The target is 40S ribosomal protein S10B from Cryptophyceae, and the binder is a small designed protein of 88 residues.

Target sequence: MIITKQHKKIILTQIFKDGVLVIKKEKNVFDTNEKKIKNIAIIKLMKSLVSKGLITERFCWKFYYFILNDKGIKFLRKYLYIPENVVPLTLPFGN

Starting binder sequence: DFEKLLEKALKILKKAGVDEEDLEDLKRFFEEIENDPEISKKTLFRAFIKFLKQLKEEFKESGDDDSKEVVEKIEKLIKELEELERNN

Folding the sequences together gives this model.
Amino acid sequence: MIITKQHKKIILTQIFKDGVLVIKKEKNVFDTNEKKIKNIAIIKLMKSLVSKGLITERFCWKFYYFILNDKGIKFLRKYLYIPENVVPLTLPFGN
Amino acid sequence: DFEKLLEKALKILKKAGVDEEDLEDLKRFFEEIENDPEISKKTLFRAFIKFLKQLKEEFKESGDDDSKEVVEKIEKLIKELEELERNN
């Protein structure tokens, strides 16, 4: 499954803002408020980030939990051109 | 306070027909995250909120009256969590 550049940007922006992405393993689509993106494409993207050490993965009861780490925050800020004053919800506000 | 909200979620799922083994796995899973020194309290709250939001969408797809009650209880719980998160 090939993820489009637009869909990739949407998902990466979402995990940056939330600090976490939770997705069901056995579901067809994931709703992002703007678009429905196929779960398998999102999971493949997340697993590629895991292999790069940018996020960590946990799984329990049908759901993956992808958690953005400090290395991942730095990478995505650069990749997405996010200003320094915008931080994930998992970090203290304004710091 | 997180553990109290987790028990509320587990009770909702139990009434919805989730097996006791799955409920125990979920309890252990979130307790392990809560006790992990590498995972912040904000990360724990965000993960739990996102899980509940995904769960809500699962029950909305059913559309029956029992599922609507579950959705309402989950929505109430999400609001409680968001208030606790905001006050910290």

A structure prediction model supplies every structure here, and its scoring of the interface is the basis for each reported effect, so nothing has been measured.

The first candidate carries two substitutions in the binder's helix 2: leucine 26 to isoleucine and glutamate 34 to alanine. In the starting design, which serves as the first running best, Leu26 packs against the target's Cys60 and Trp61, while Glu34 has no steady contact with the target. In silico the candidate performs about as well as the running best, which stays in place. Ile26 keeps Trp61 but loses Cys60, and Ala34 still touches nothing. Isoleucine is as greasy as leucine and the same size, which probably explains the small effect.

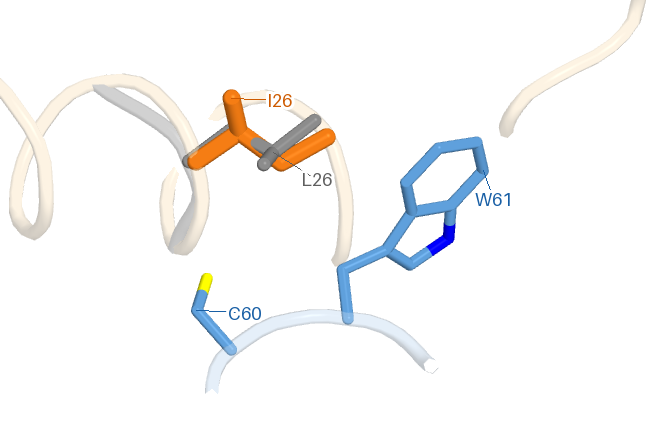
Binder substitution leucine 26 to isoleucine beside the target's Cys60 and Trp61, with the old side chain in gray, the new one in orange and the target's residues in blue. These views use one predicted model apiece and draw its polar contacts as dashes; the discussion ignores those that don't recur across predictions.

The next candidate, again built on the starting design, combines aspartate 36 to glutamate with phenylalanine 51 to tyrosine. Asp36, in a loop, forms a salt bridge with the target's Arg58. Phe51, in helix 3, packs against Trp61, Phe63 and Tyr65. This candidate underperforms by a wide margin in silico, and the starting design remains the running best. The model no longer places the binder with confidence, so no new contacts can be read. Glutamate keeps the negative charge, whereas tyrosine brings a polar hydroxyl to a greasy contact; that may be the costlier change, but the pair is not separated.

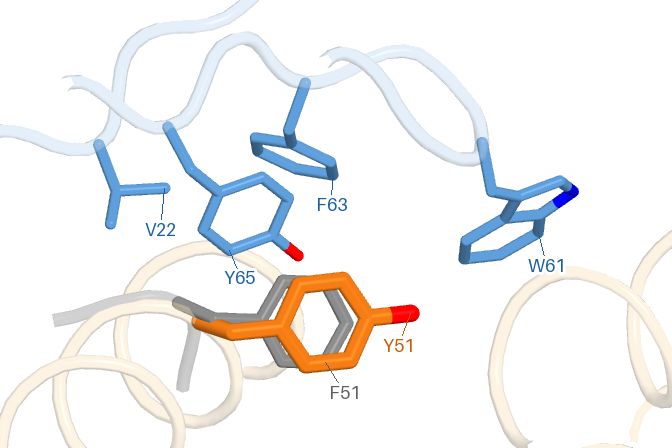
Binder substitution phenylalanine 51 to tyrosine, with the target's Val22, Trp61, Phe63 and Tyr65.

Three substitutions in helix 3 come next: lysine 50 to tyrosine, phenylalanine 51 to tryptophan and glutamine 54 to isoleucine. Lys50 forms a salt bridge with the target's Asp18 and packs on Val22, Phe51 sits against the three aromatic residues already named, and Gln54 packs on Val22 and Phe63. Together they underperform the running best in silico, and it is kept. Tyr50 gains a hydrogen bond to Gln14 and packs on Val20, Leu21 and Val22, while Trp51 and Ile54 keep their predecessors' contacts. However, the salt bridge to Asp18 is gone, as are those from the binder's Glu58 and Glu61 to Lys27. Lost charge pairing is a plausible reason.

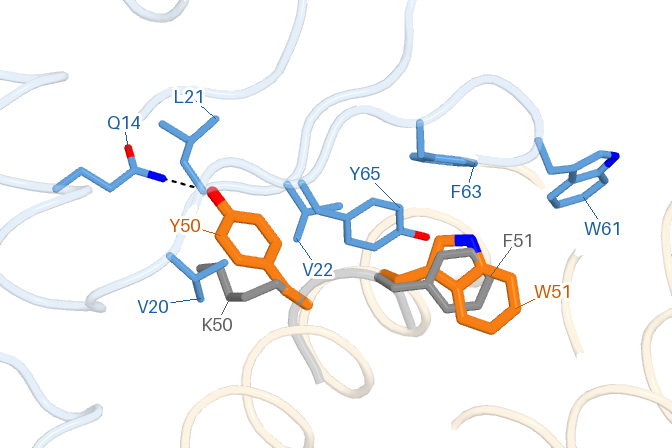
Binder substitutions lysine 50 to tyrosine and phenylalanine 51 to tryptophan, near the target's Gln14, Val20, Leu21, Val22, Trp61, Phe63 and Tyr65.

Leucine 26 to isoleucine returns in the following candidate, now joined by aspartate 25 to glutamate, its neighbor in helix 2. Asp25 only grazes the target's Cys60; Leu26 packs on Cys60 and Trp61. This candidate outperforms the starting design in silico and becomes the running best, so both substitutions are carried forward. Glu25 now packs on Cys60 and Trp61, and its side chain hydrogen-bonds to the backbone of Trp61. Ile26 keeps only Trp61, and Ile33 loses its contact with Arg58. Since the isoleucine made little difference alongside alanine 34, the longer acid at 25 is the likelier source of the gain, though it is not tested alone.

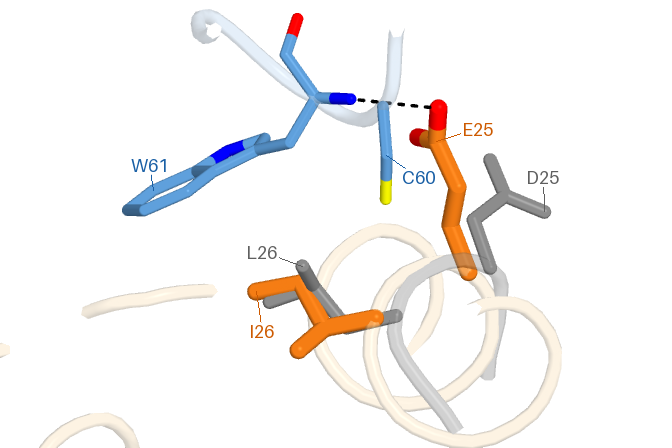
Binder substitutions leucine 26 to isoleucine and aspartate 25 to glutamate, with the target's Cys60 and Trp61.

From this new running best, a candidate changes three helix 2 residues: glutamate 25 to methionine, phenylalanine 29 to glutamine and phenylalanine 30 to threonine. Glu25 makes the contacts just described, Phe29 packs on the target's Arg58, Cys60 and Tyr65, and Phe30 packs on Tyr65. In silico it falls far short of the running best, which is retained. Met25 keeps only Trp61, Gln29 packs on Cys60 and hydrogen-bonds to the backbone of Trp61, and Thr30 hardly reaches Cys60. Ile33 and Ile39 gain contacts, but Asp22 loses its hydrogen bond to Trp61. Replacing two aromatic rings with smaller polar side chains probably weakens the greasy contact.

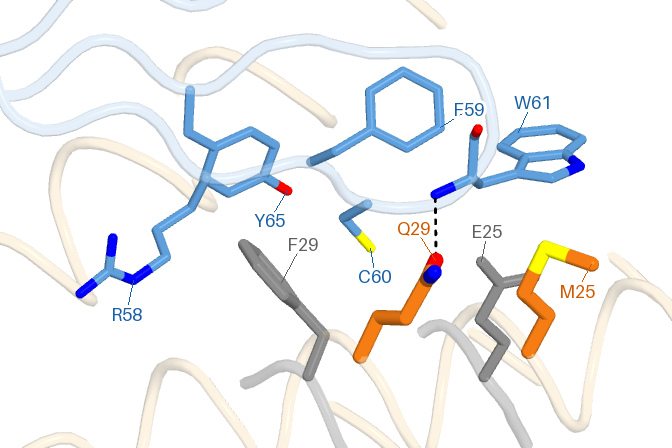
Binder substitutions phenylalanine 29 to glutamine and glutamate 25 to methionine, near the target's Arg58, Phe59, Cys60, Trp61 and Tyr65.

Another candidate takes glutamate 25 to glutamine, phenylalanine 51 to leucine and glutamine 54 to leucine. Glu25 holds Cys60 and Trp61, Phe51 spans Trp61, Phe63 and Tyr65, and Gln54 lies on Val22 and Phe63. The set underperforms in silico, leaving the running best unchanged. Gln25 still hydrogen-bonds to the backbone of Trp61 and packs on Cys60, and Leu54 covers the same two residues as before. Leu51, however, reaches only Phe63, and Glu58 loses its salt bridge with Lys27. The smaller, non-aromatic side chain at 51 is a reasonable suspect, not a proven one.

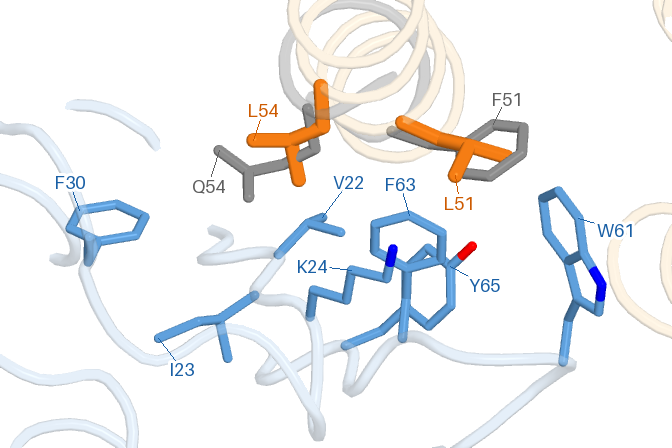
Binder substitutions glutamine 54 to leucine and phenylalanine 51 to leucine, with the target's Val22, Ile23, Lys24, Phe30, Trp61, Phe63 and Tyr65.

Two charged residues of helix 3 change next: arginine 46 to isoleucine and glutamate 58 to aspartate. Arg46 forms a salt bridge with the target's Asp18 and packs on Leu89 and Thr90; Glu58 pairs with Lys24 and Lys27. In silico the result is level with the running best, which is not replaced. Ile46 gives up the salt bridge but keeps Leu89 and Thr90 and adds Val20, while Asp58 preserves both charge pairs. Greasy packing may compensate for the lost charge at 46.

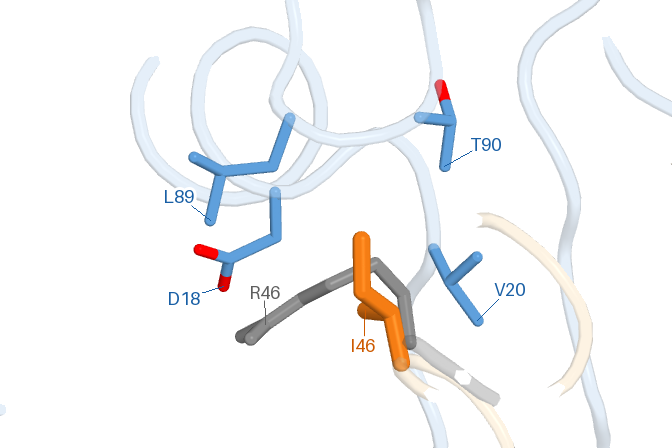
Binder substitution arginine 46 to isoleucine, beside the target's Asp18, Val20, Leu89 and Thr90.

Position 46 changes again, this time arginine 46 to glycine, together with glutamate 57 to lysine. Arg46 has the contacts given above, while Glu57, also in helix 3, sits close to the target's Asp31, a residue of like charge. This candidate underperforms in silico, and the running best stands. Lys57 does form a salt bridge with Asp31, but Gly46 barely meets Val20. Glycine has no side chain to replace arginine's packing or charge, which likely outweighs the new pair.

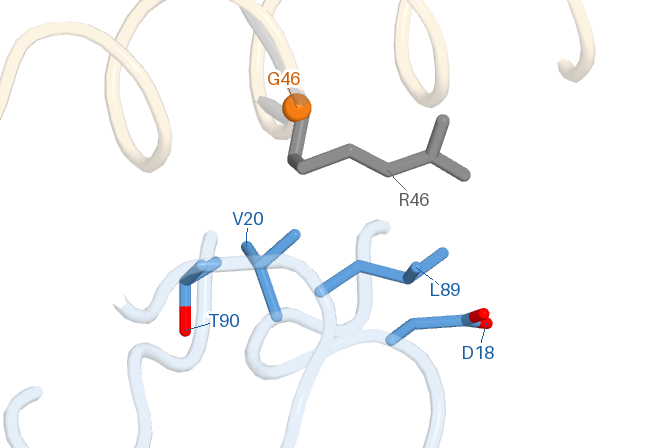
Binder substitution arginine 46 to glycine, near the target's Asp18, Val20, Leu89 and Thr90.

The following candidate brings in two methionines: phenylalanine 30 to methionine in helix 2 and leucine 55 to methionine in helix 3. Phe30 packs on the target's Tyr65, and Leu55 on Trp61 and Phe63. Against the running best it underperforms in silico, so neither is adopted. Both methionines keep the contacts of the residues they replace. Elsewhere, Gln54 loses Val22 and Glu58 loses its salt bridge with Lys27, but these contacts do not clearly explain the drop.

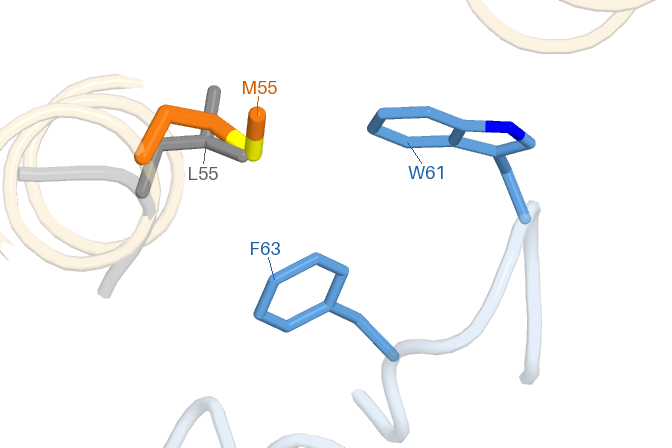
Binder substitution leucine 55 to methionine, with the target's Trp61 and Phe63.

Phenylalanine 29 to threonine is paired with glutamate 61 to aspartate in the next candidate. Phe29 packs on Arg58, Cys60 and Tyr65, and Glu61, in helix 3, forms a salt bridge with Lys27. The pair underperforms severely in silico and the running best is kept. No trustworthy placement of the binder emerges, so the new contacts are unknown. Aspartate retains the charge at 61, whereas threonine is much smaller than phenylalanine and partly polar, so the loss at 29 seems the more likely cause.

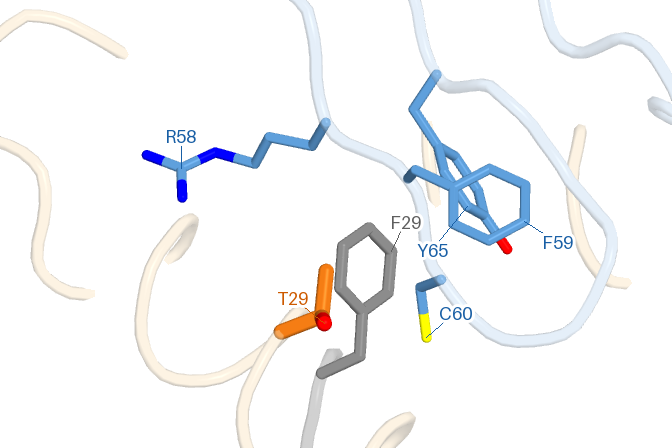
Binder substitution phenylalanine 29 to threonine, near the target's Arg58, Phe59, Cys60 and Tyr65.

A further candidate has phenylalanine 30 to histidine and glutamate 57 to glutamine. Phe30 packs on the target's Tyr65, and Glu57 lies near the like-charged Asp31. It neither outperforms nor underperforms the running best appreciably in silico, and the running best remains. His30 only brushes Tyr65, and Gln57 lightly touches Lys27 and Asp31. Glu58 gains packing on Lys27 while Glu25 loses Cys60. Removing a negative charge near Asp31 may offset the weaker contact at 30.

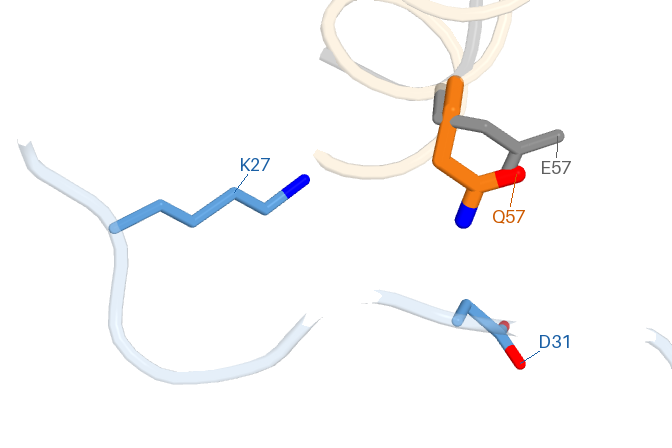
Binder substitution glutamate 57 to glutamine, beside the target's Lys27 and Asp31.

Next, phenylalanine 29 to isoleucine accompanies isoleucine 39 to valine. Phe29 holds its usual trio of Arg58, Cys60 and Tyr65, while Ile39, in a loop, has only marginal contact with Arg58. In silico the candidate trails the running best by a large margin and is set aside. The predicted arrangement is too uncertain to show what replaces the old contacts. Isoleucine is greasy but lacks an aromatic ring, which suggests that greasiness alone does not suffice at 29.

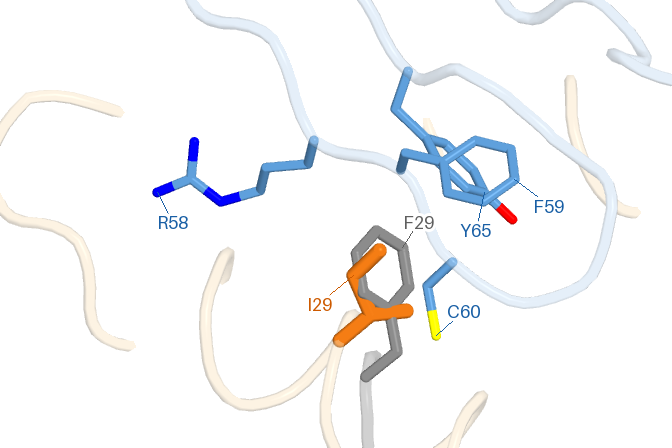
Binder substitution phenylalanine 29 to isoleucine, with the target's Arg58, Phe59, Cys60 and Tyr65.

Both central aromatic residues change in the next candidate: phenylalanine 29 to glutamine and phenylalanine 51 to leucine. Phe29 packs on Arg58, Cys60 and Tyr65, and Phe51 on Trp61, Phe63 and Tyr65. It greatly underperforms the running best in silico, and neither substitution is kept. The model offers no reliable interface to inspect. Losing two aromatic rings from neighboring contacts is a likely reason, though their shares cannot be divided.

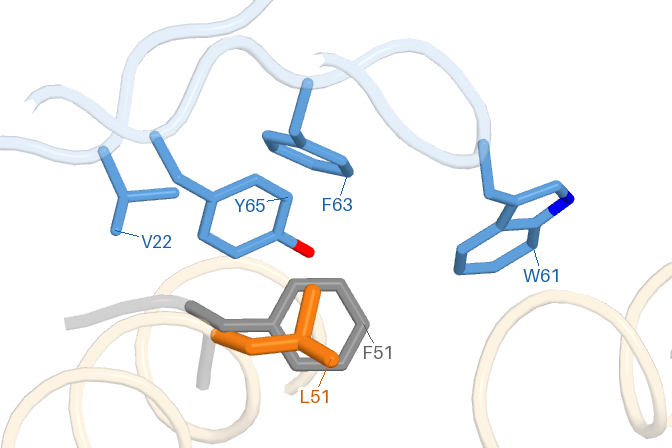
Binder substitution phenylalanine 51 to leucine, near the target's Val22, Trp61, Phe63 and Tyr65.

Helix 3 then receives lysine 42 to arginine and phenylalanine 51 to aspartate. Lys42 packs on the target's Thr90, Leu91 and Pro92, and Phe51 on its three aromatic partners. The outcome is a steep loss in silico, and the running best is unchanged. Here too, the binder's position is left unresolved. Arginine keeps the positive charge at 42, but aspartate puts a negative charge where an aromatic ring met aromatic residues, probably the more damaging change.

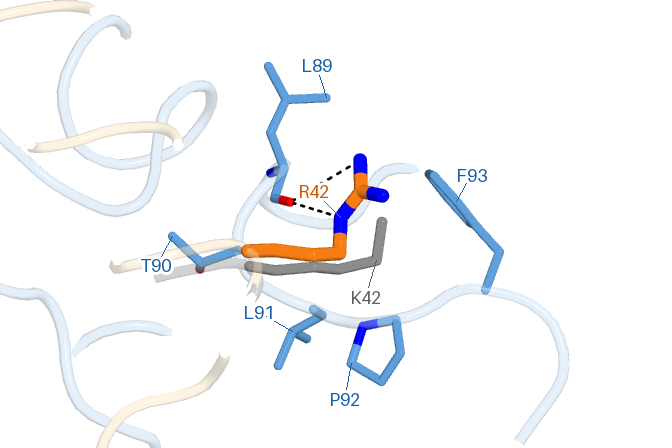
Binder substitution lysine 42 to arginine, with the target's Leu89, Thr90, Leu91, Pro92 and Phe93.

Lysine 42 to phenylalanine comes next, with glutamate 57 to glutamine and glutamate 82 to lysine. Lys42 packs on Thr90, Leu91 and Pro92, Glu57 lies near Asp31, and Glu82, in helix 4, has no steady contact. This candidate outperforms the running best in silico and takes its place, carrying all three substitutions forward. Phe42 packs on Thr90 and Pro92, Gln57 only skims Lys27 and Asp31, and Lys82 remains free of the target. Arg46 loses its salt bridge with Asp18. A greasy ring suits Pro92, so Phe42 may contribute, but the three effects are not isolated.

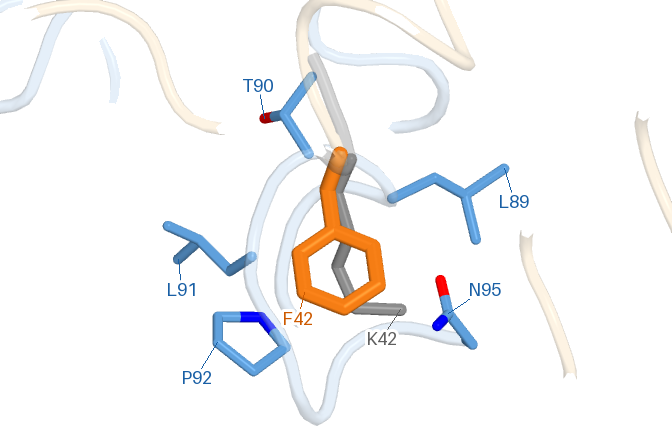
Binder substitution lysine 42 to phenylalanine, beside the target's Leu89, Thr90, Leu91, Pro92 and Asn95.

On this updated running best, a candidate combines phenylalanine 29 to tryptophan, isoleucine 33 to alanine and leucine 55 to phenylalanine. Phe29 packs on Arg58, Cys60 and Tyr65, Ile33 lightly touches Arg58, and Leu55 packs on Trp61 and Phe63. It underperforms by a wide margin in silico, so the running best holds. Trp29 keeps all three contacts, Ala33 has none, and Phe55 loses Phe63; Glu58 also loses its salt bridge with Lys27. The larger rings may fit poorly, but the contacts alone do not account for so large a drop.

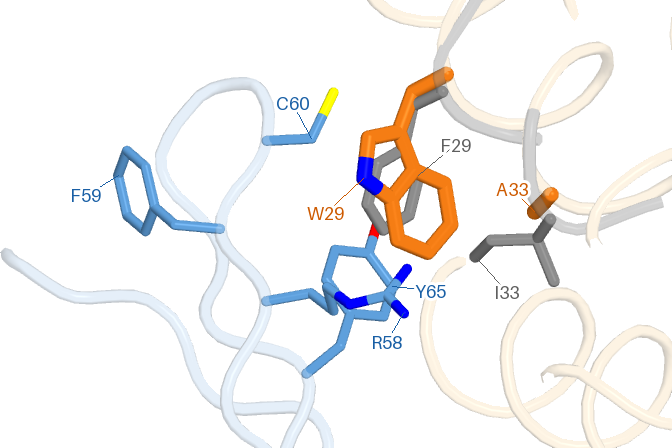
Binder substitutions phenylalanine 29 to tryptophan and isoleucine 33 to alanine, near the target's Arg58, Phe59, Cys60 and Tyr65.

Another candidate changes glutamate 25 to aspartate, phenylalanine 29 to glutamine and phenylalanine 42 to tyrosine. Glu25 packs on Cys60 and Trp61 and hydrogen-bonds to the backbone of Trp61, Phe29 has its familiar three contacts, and Phe42 packs on Thr90 and Pro92. In silico it is far inferior to the running best, which is retained. Its interface cannot be modelled with confidence. The polar glutamine at 29 is a likely contributor, while the effect of tyrosine at 42 stays hidden.

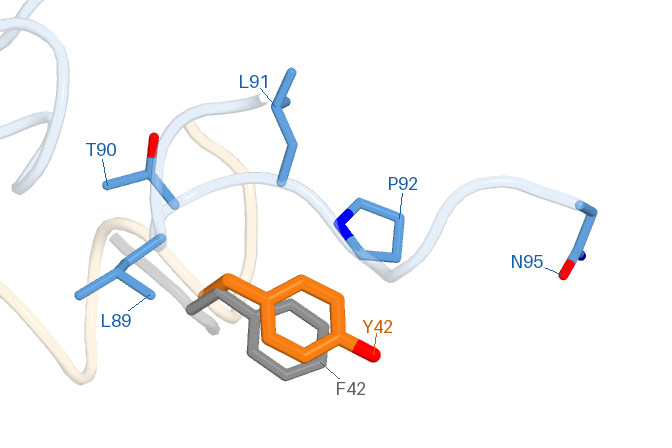
Binder substitution phenylalanine 42 to tyrosine, with the target's Leu89, Thr90, Leu91, Pro92 and Asn95.

Three helix 3 substitutions make up the next candidate: phenylalanine 51 to tyrosine, leucine 55 to histidine and glutamate 61 to aspartate. Phe51 packs on Trp61, Phe63 and Tyr65, Leu55 on Trp61 and Phe63, and Glu61 pairs with Lys27. The candidate markedly underperforms in silico and does not displace the running best. Once more, the prediction gives no dependable contacts. Tyrosine and histidine both add polarity to a greasy patch, a probable reason for the loss.

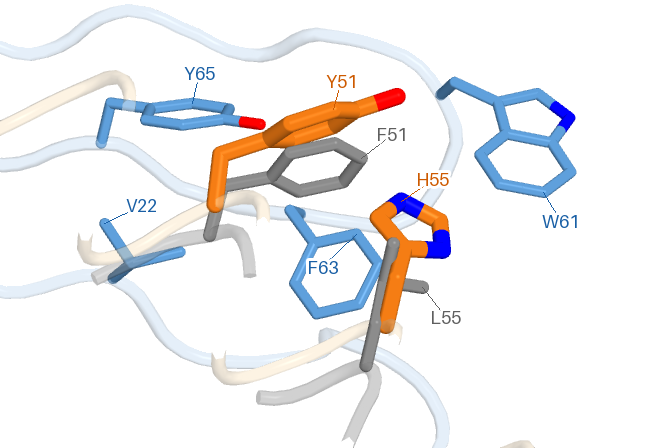
Binder substitutions phenylalanine 51 to tyrosine and leucine 55 to histidine, near the target's Val22, Trp61, Phe63 and Tyr65.

The overall best is therefore the candidate with glutamate 25, isoleucine 26, phenylalanine 42, glutamine 57 and lysine 82, which outperforms the starting design by a wide margin in silico.

Final binder sequence: DFEKLLEKALKILKKAGVDEEDLEEIKRFFEEIENDPEISKFTLFRAFIKFLKQLKQEFKESGDDDSKEVVEKIEKLIKELKELERNN

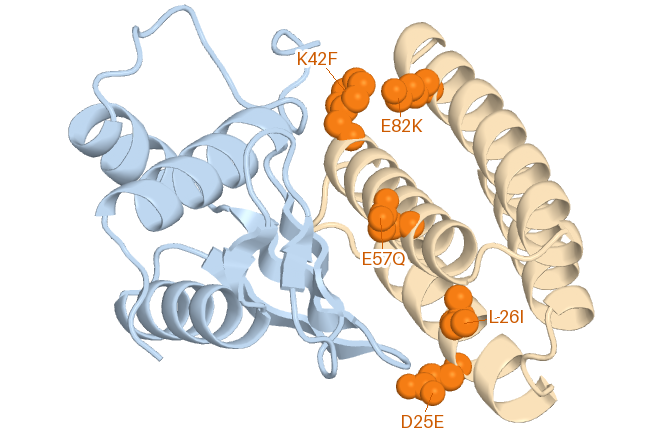
The whole final complex, with the target in pale blue, the binder in pale orange and the side chains that differ from the start as orange spheres.

The predictions favor a binder that presents a greasy, aromatic center with charges around it. Phenylalanine at 29 and 51 faces the target's Cys60, Trp61, Phe63 and Tyr65, and every candidate that replaces either one underperforms, whether the newcomer is polar, smaller or a larger ring. Other substitutions are always present, so the size of each effect is uncertain. Leucine at 55 also looks worth keeping, while 26 accepts leucine or isoleucine.

Around that center, glutamate at 25 suits Cys60 and the backbone of Trp61. Lysine at 50 pairs with Asp18, and acids at 36, 58 and 61 face Arg58, Lys24 and Lys27; aspartate appears tolerable at 58. Position 46 seems to need a side chain that packs on Leu89 and Thr90, with arginine or isoleucine preferable to glycine. Phenylalanine at 42 is favored beside Thr90 and Pro92, and neutral glutamine at 57 is acceptable near Asp31, though their separate contributions remain open.

What the predictions advise against is polarity or charge at 29 and 51, and the loss of side-chain bulk at 46. They also caution that keeping the same contacts is no guarantee: tryptophan at 29 and methionine at 30 and 55 preserve theirs, yet appear only in candidates that underperform.